Side-chain replacements in a nanobody against a Coemansia UBC core domain-containing protein

The target was a UBC core domain-containing protein from Coemansia.

Target sequence: MAAALRTKRLLRELRQLKKTPSAHIALDATDSIDRWTVRLRGVKGTLYADEEFTLAFDFPATYPHEAPTVVFVGAVPVHPHIYSNGHICLSILYKYWCPVLTVDAICQSVLSMLSSCEKKSEPHH

Starting nanobody, numbered sequentially along the chain: QVQLQESGGGLVQAGGSLRLSCAVSGIKSGQPPMYWYRQAPGKQRELVAIITPDGEELYADSAKGRFTISRDNTKNTVYLQMDNLKPEDTAVYYCNAEVGDEAYWGQGTQVTVSS

The predicted pose of the binder on its target:
């Protein structure tokens, strides 16, 4: 029954994203129920204002008990917590994942991380 | 009482096609979402395709581009057209409906794809 629970959760999230349009977060495509792309638009007054980015979500078989894989594809923002290959250093995607977190919540967190940036730079290594 | 019966499975060579049918009875009103799942030996049951009440088709990654879900309301039947079949598609295929809080499953139909 784990597969049916995952299906119901993903359908609910998909409906919510389609139902609540946002100037900054919009479902781009569902390549399959297992992989979605979401378009982000940078907030006015931030370093990323009017820039558009695409997040790719890949949902594991155990979703929502495990986090989706979330990466930037195409144009990747230059940011201290975003690697050039599109990988995102955001704790809710890893150690602090909680099954109540949704695609929308992840997108809001990523957008918040971009909006709080004071200087565009690569991650420190 | 809701009942689902799958048919159309069988043995087919890789690259071939099959059409699965799910005969649906006992649904009082409306068109609930309908699902195809599959389960290979030793693996978890996994989603293959969804048809929503309003007719939207959604596919698992493994099915996209090769399988098509459809519904014929005059026959109360849901179909899964499977094209370009591969050995990894070998599984028992299950039809599923969720009506209210209840899940209904068919008995399954075996699909075997030989190399």
């Amino acid at each position: 029954m784990a597969a049916a629970l995952r299906t119901k959760r993903l359908l609910r999230e998909l409906r919510q994203l389609k139902k609540t349009p946002s100037a900054h977060i919009a479902l781009d495509a569902t390549d399959s129920i297992d992989r979605w792309t979401v378009r982000l638009r940078g907030v006015k007054g931030t370093l990323y204002a009017d820039e558009e980015f695409t997040l790719a979500f890949d949902f594991p078989a155990t979703y929502p008990h495990e986090a989706p894989t979330v990466v930037f594809v195409g144009a990747v923002p230059v940011h201290p917590h975003i690697y050039s290959n599109g990988h995102i250093c955001l704790s809710i995607l890893y150690k602090y994942w909680c099954p109540v977190l949704t695609v929308d919540a992840i997108c809001q967190s990523v957008l918040s991380m971009l909006s709080s940036c004071e200087k565009k730079s690569e991650p420190h290594h | 009482q809701v009942q689902l019966q799958e048919s159309g499975g069988g043995l087919v060579q890789a690259g071939g096609s099959l059409r699965l049918s799910c005969a649906v009875s006992g649904i009082k009103s409306g068109q609930p979402p309908m699902y195809w799942y599959r389960q290979a030996p030793g693996k978890q049951r996994e989603l293959v395709a969804i048809i929503t009440p309003d007719g939207e088709e959604l596919y698992a990654d493994s099915a996209k581009g090769r399988f098509t879900i459809s519904r014929d309301n005059t026959k109360n039947t849901v179909y899964l057209q499977m094209d370009n079949l591969k050995p990894e598609d070998t599984a028992v295929y299950y039809c599923n409906a969720e009506v209210g809080d209840e899940a209904y499953w068919g008995q399954g139909t075996q699909v075997t794809v030989s190399s």

All structures and binding effects described here came from computation rather than experiment.

Round 1 replaced K with L at position 28 and Q with D at position 31, binder CDR1 sites without steady target contacts. The model predicted essentially unaltered binding, and the starting design remained the running best. Neither new residue engaged the target, which probably explained the indifference.

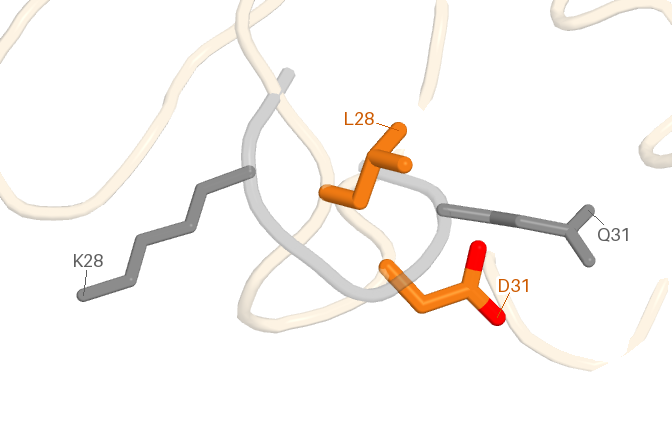
K to L at position 28 and Q to D at position 31, with old side chains gray, new ones orange and target residues (none close enough here) blue. In every panel, a dashed line is a polar contact in that particular model; the text counts only contacts that most of the models share.

Round 2 changed Y to W at position 35 (CDR1) and E to Q at position 98 (CDR3). Y35 had rested against target T7 and L11, while E98 grazed target K8. Owing to these replacements, the modelled complex weakened greatly, and both were dropped. No reliable pose emerged. Tryptophan may have crowded the target helix, but its effect was inseparable from the lost charge.

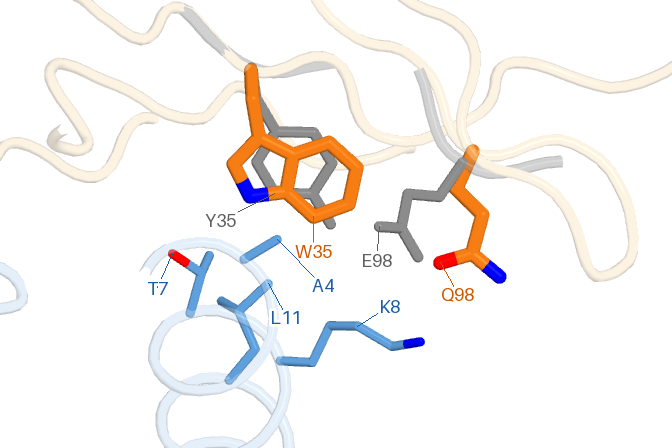
Y to W at position 35 and E to Q at position 98, overlaid on the earlier pose with target A4, T7, K8 and L11.

Round 3 changed E to I at position 56 (CDR2), removing a salt bridge to target K18. In the prediction, this appeared neutral, and it was not kept. I56 lay against target L14 and K18, so nonpolar packing may have offset the lost ion pair.

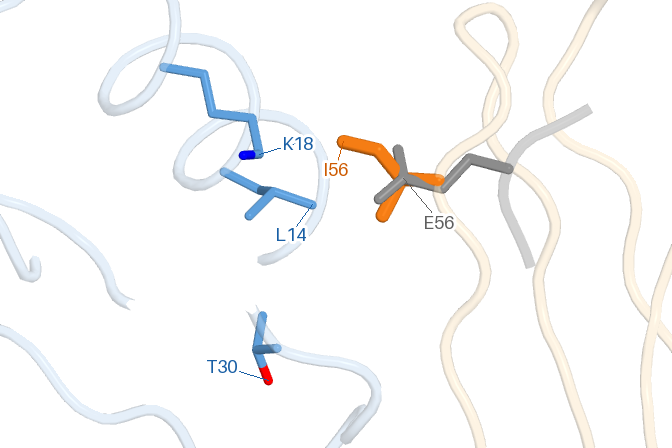
E to I at position 56, with target L14, K18 and T30.

Round 4 changed Y to F at position 59 (CDR2), whose backbone had hydrogen-bonded to that of target I33. The variant was predicted to bind about equally well, and Y59 stayed. F59 retained that bond and added one to the backbone of target D31, suggesting that the hydroxyl was dispensable.

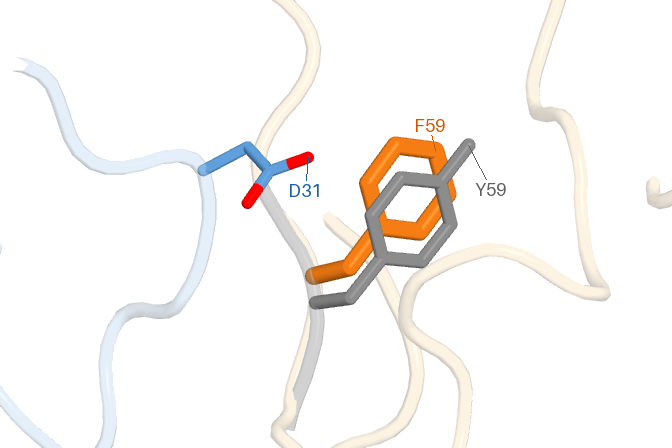
Y to F at position 59, with target D31.

Round 5 changed L to K at position 58 (CDR2), where leucine had contacted target L14. With this replacement, engagement was expected to be impaired, and L58 stayed. The variant could not be placed with confidence. A charged side chain was probably costly beside this hydrophobic part of the helix.

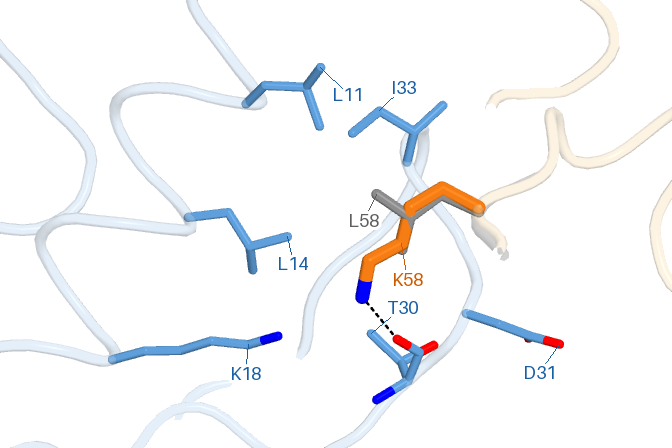
L to K at position 58, with target L11, L14, K18, T30, D31 and I33.

Round 6 changed I to L at position 50 and Y to H at position 59, both in CDR2. I50 had touched target T7, L11 and I33, and Y59 had paired with the target I33 backbone. The model returned about the same binding, and neither was kept. L50 touched only target L11, while H59 made backbone bonds to target D31 and I33. Losses and gains may have balanced.

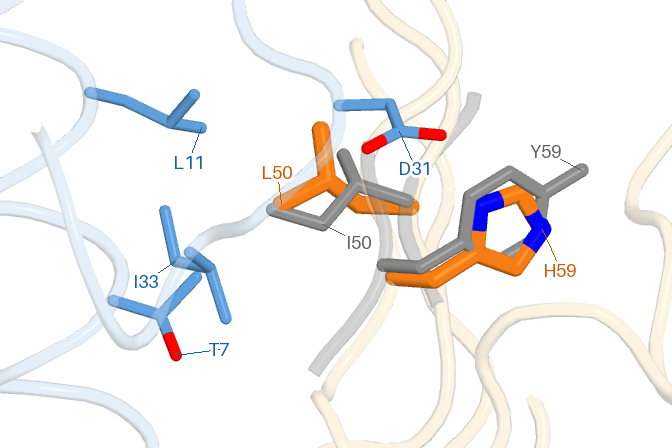
I to L at position 50 and Y to H at position 59, with target T7, L11, D31 and I33.

Round 7 changed E to D at position 98, shortening a side chain that had only brushed target K8. As a result, the modelled complex strengthened, and the variant became the running best. D98 formed a salt bridge with target K8, and binder framework residue K64 gained one with target D31. Since the charge was unchanged, the shorter side chain probably positioned its carboxylate better.

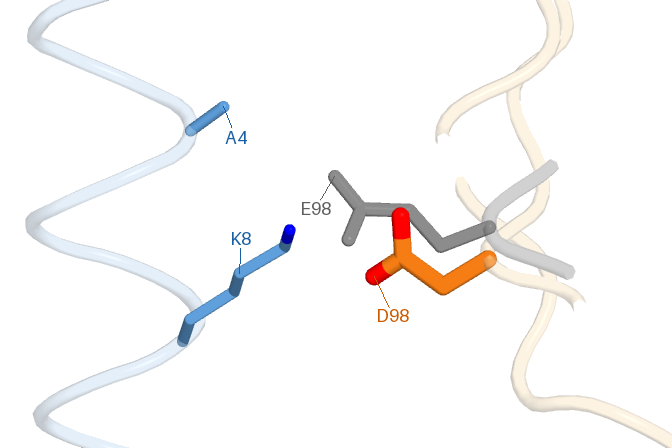
E to D at position 98, with target A4 and K8.

Round 8 changed Y to A at position 35 and L to F at position 58. Y35 had contacted target T7, and L58 target L14 and D31. In the computation, the pair appeared to compromise binding and was discarded. A35 made no steady contact, and although F58 reached more of the target, binder I50 lost its packing against target T7 and I33. Either a gap at 35 or crowding at 58 could have been responsible.

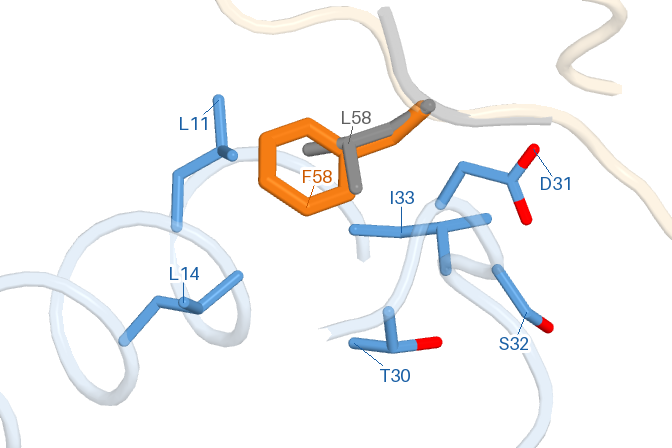
L to F at position 58, with target L11, L14 and T30 to I33.

Round 9 changed A to D at position 103, a CDR3 site with no persistent target contact. The variant was predicted to bind better and became the running best. D103 formed a salt bridge with target K8, against which binder D98 now also packed. The lysine apparently had room for another acidic neighbour.

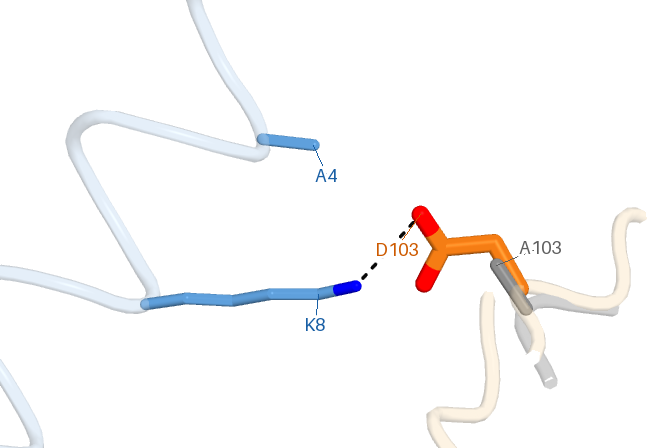
A to D at position 103, with target A4 and K8.

Round 10 changed Y to R at position 59. The tyrosine had leaned on target D31 and made backbone bonds to target D31 and I33. With arginine there, engagement was expected to suffer, and Y59 stayed. R59 preserved those contacts and added a salt bridge to target D31, but binder K64 lost its own. The arginine may simply have displaced an existing partner.

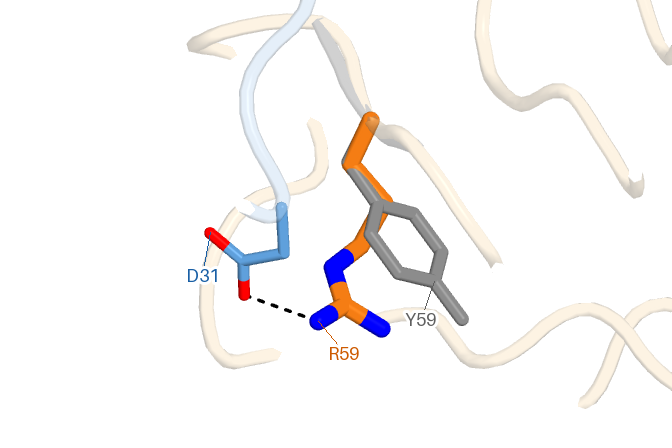
Y to R at position 59, with target D31.

Round 11 changed P to D at position 33 (CDR1) and D to E at position 54 (CDR2), neither previously in steady contact with the target. The model predicted improved binding, and both entered the running best. Binder D33 lay against target L11 and formed a salt bridge with target R15, which E54 only skimmed. Pairing with that arginine was a plausible cause, although neither replacement was tested alone.

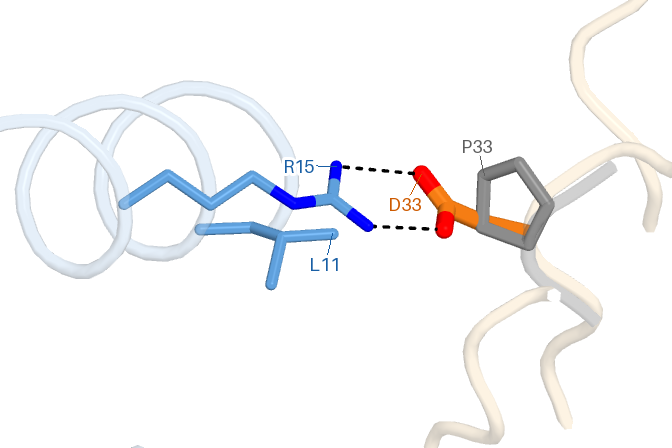
P to D at position 33, with target L11 and R15.

Round 12 changed I to V at position 50 and E to Y at position 57 (CDR2). I50 had packed against target T7 and I33, while E57 scarcely reached target D31. The modelled complex weakened in consequence, and both were dropped. V50 touched target L11 instead, Y57 rested on target D31, and binder D33, Y35 and Y37 lost packing along the helix. The smaller valine may have loosened this region, though Y57 could also have contributed.

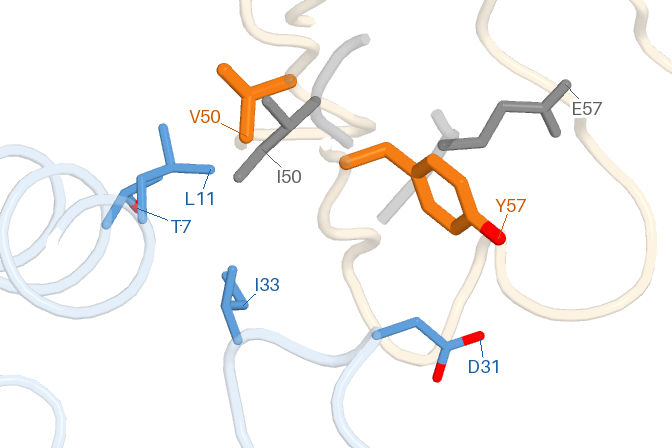
I to V at position 50 and E to Y at position 57, with target T7, L11, D31 and I33.

Round 13 changed E to R at position 56 and L to V at position 58. E56 had paired with target K18, and L58 had touched target L14 and D31. In the prediction, this appeared to compromise binding severely, and neither was kept. No dependable pose was found. Repulsion between R56 and target K18, and insufficient reach by V58, were both possible causes.

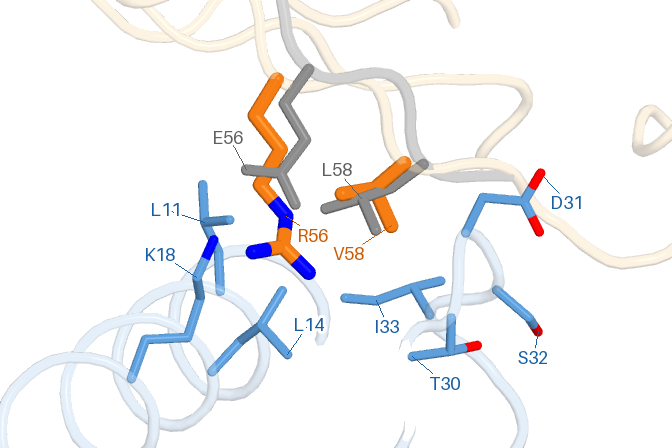
E to R at position 56 and L to V at position 58, with target L11, L14, K18 and T30 to I33.

Round 14 changed V to F at position 99, a CDR3 site lacking stable target contact. The variant was predicted to bind about equally well, and V99 stayed. F99 also made no lasting contact, so the ring presumably had nothing to contribute.

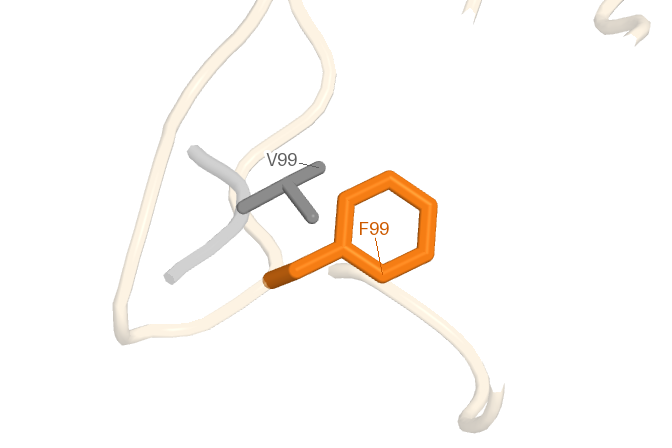
V to F at position 99, with no target residue close enough to draw.

Round 15 changed E to I at both positions 56 and 57. E56 had formed the salt bridge to target K18, and E57 had grazed target D31. With both replacements, engagement was expected to be enhanced, and the variant became the running best. I56 packed against target L14 and K18, while I57 only brushed target T30 and D31. Binder T52 gained contact with target L11, L58 with target T30, and E54 a salt bridge to target R15. Because I56 alone had been neutral in round 3, the gain probably depended on I57 or on the intervening replacements.

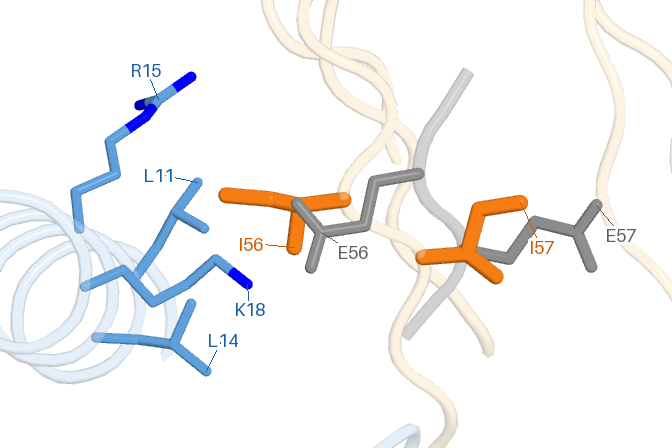
E to I at positions 56 and 57, with target L11, L14, R15 and K18.

Round 16 changed L to F at position 58, where leucine now nestled between target L14 and the target loop from T30 to I33. The model predicted greatly impaired binding, and L58 stayed. F58 touched the same residues, but binder L47, I56 and Y59 lost packing against target I33, L14 and D31, respectively, and binder K64 approached the like-charged target R35. The ring probably wedged its neighbours away from the target.

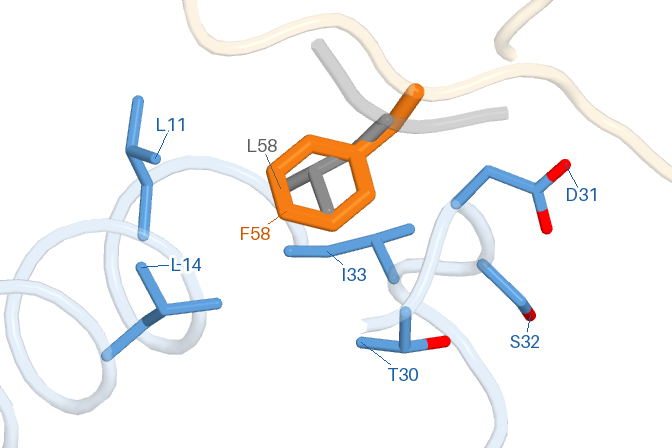
L to F at position 58, with target L11, L14 and T30 to I33.

The overall best design came from round 15. It carried D33, E54, I56, I57, D98 and D103, and was predicted to bind far better than the starting nanobody, with a confidently modelled interface.

Final sequence: QVQLQESGGGLVQAGGSLRLSCAVSGIKSGQPDMYWYRQAPGKQRELVAIITPEGIILYADSAKGRFTISRDNTKNTVYLQMDNLKPEDTAVYYCNADVGDEDYWGQGTQVTVSS

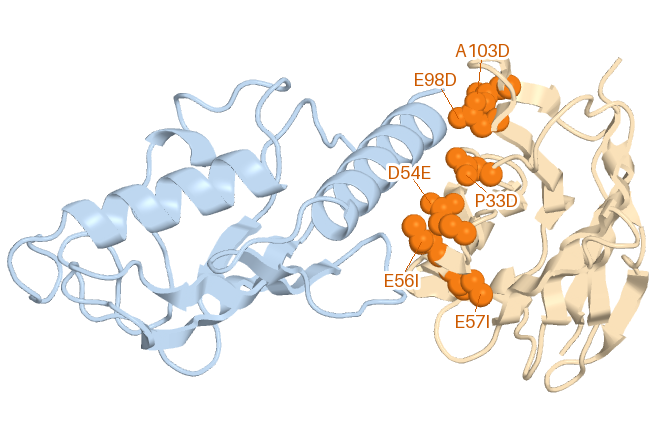
The final complex, with the target pale blue, the binder pale orange and side chains differing from the start as orange spheres.

Overall, the predictions favoured acidic binder residues facing the basic side chains of the target helix, namely aspartates at 98 and 103 for target K8, and D33 and E54 for target R15. They favoured a closely fitted nonpolar core, with leucine at 58 between helix and loop, I56 against target L14 and K18 (alongside I57), and Y35, L47 and I50 around target T7 and I33. Position 59 paired with the target loop through its backbone and tolerated the other aromatic side chains tried. Framework residues Y37, R45 and W105 covered the target's N-terminal end, and D61 and K64 paired with target R35 and D31, although none was varied. The predictions disfavoured lysine or phenylalanine at 58 and arginine at 59. Resizing Y35, shrinking I50 or L58, and placing arginine at 56 or tyrosine at 57 also fared poorly, but were tested only in combinations.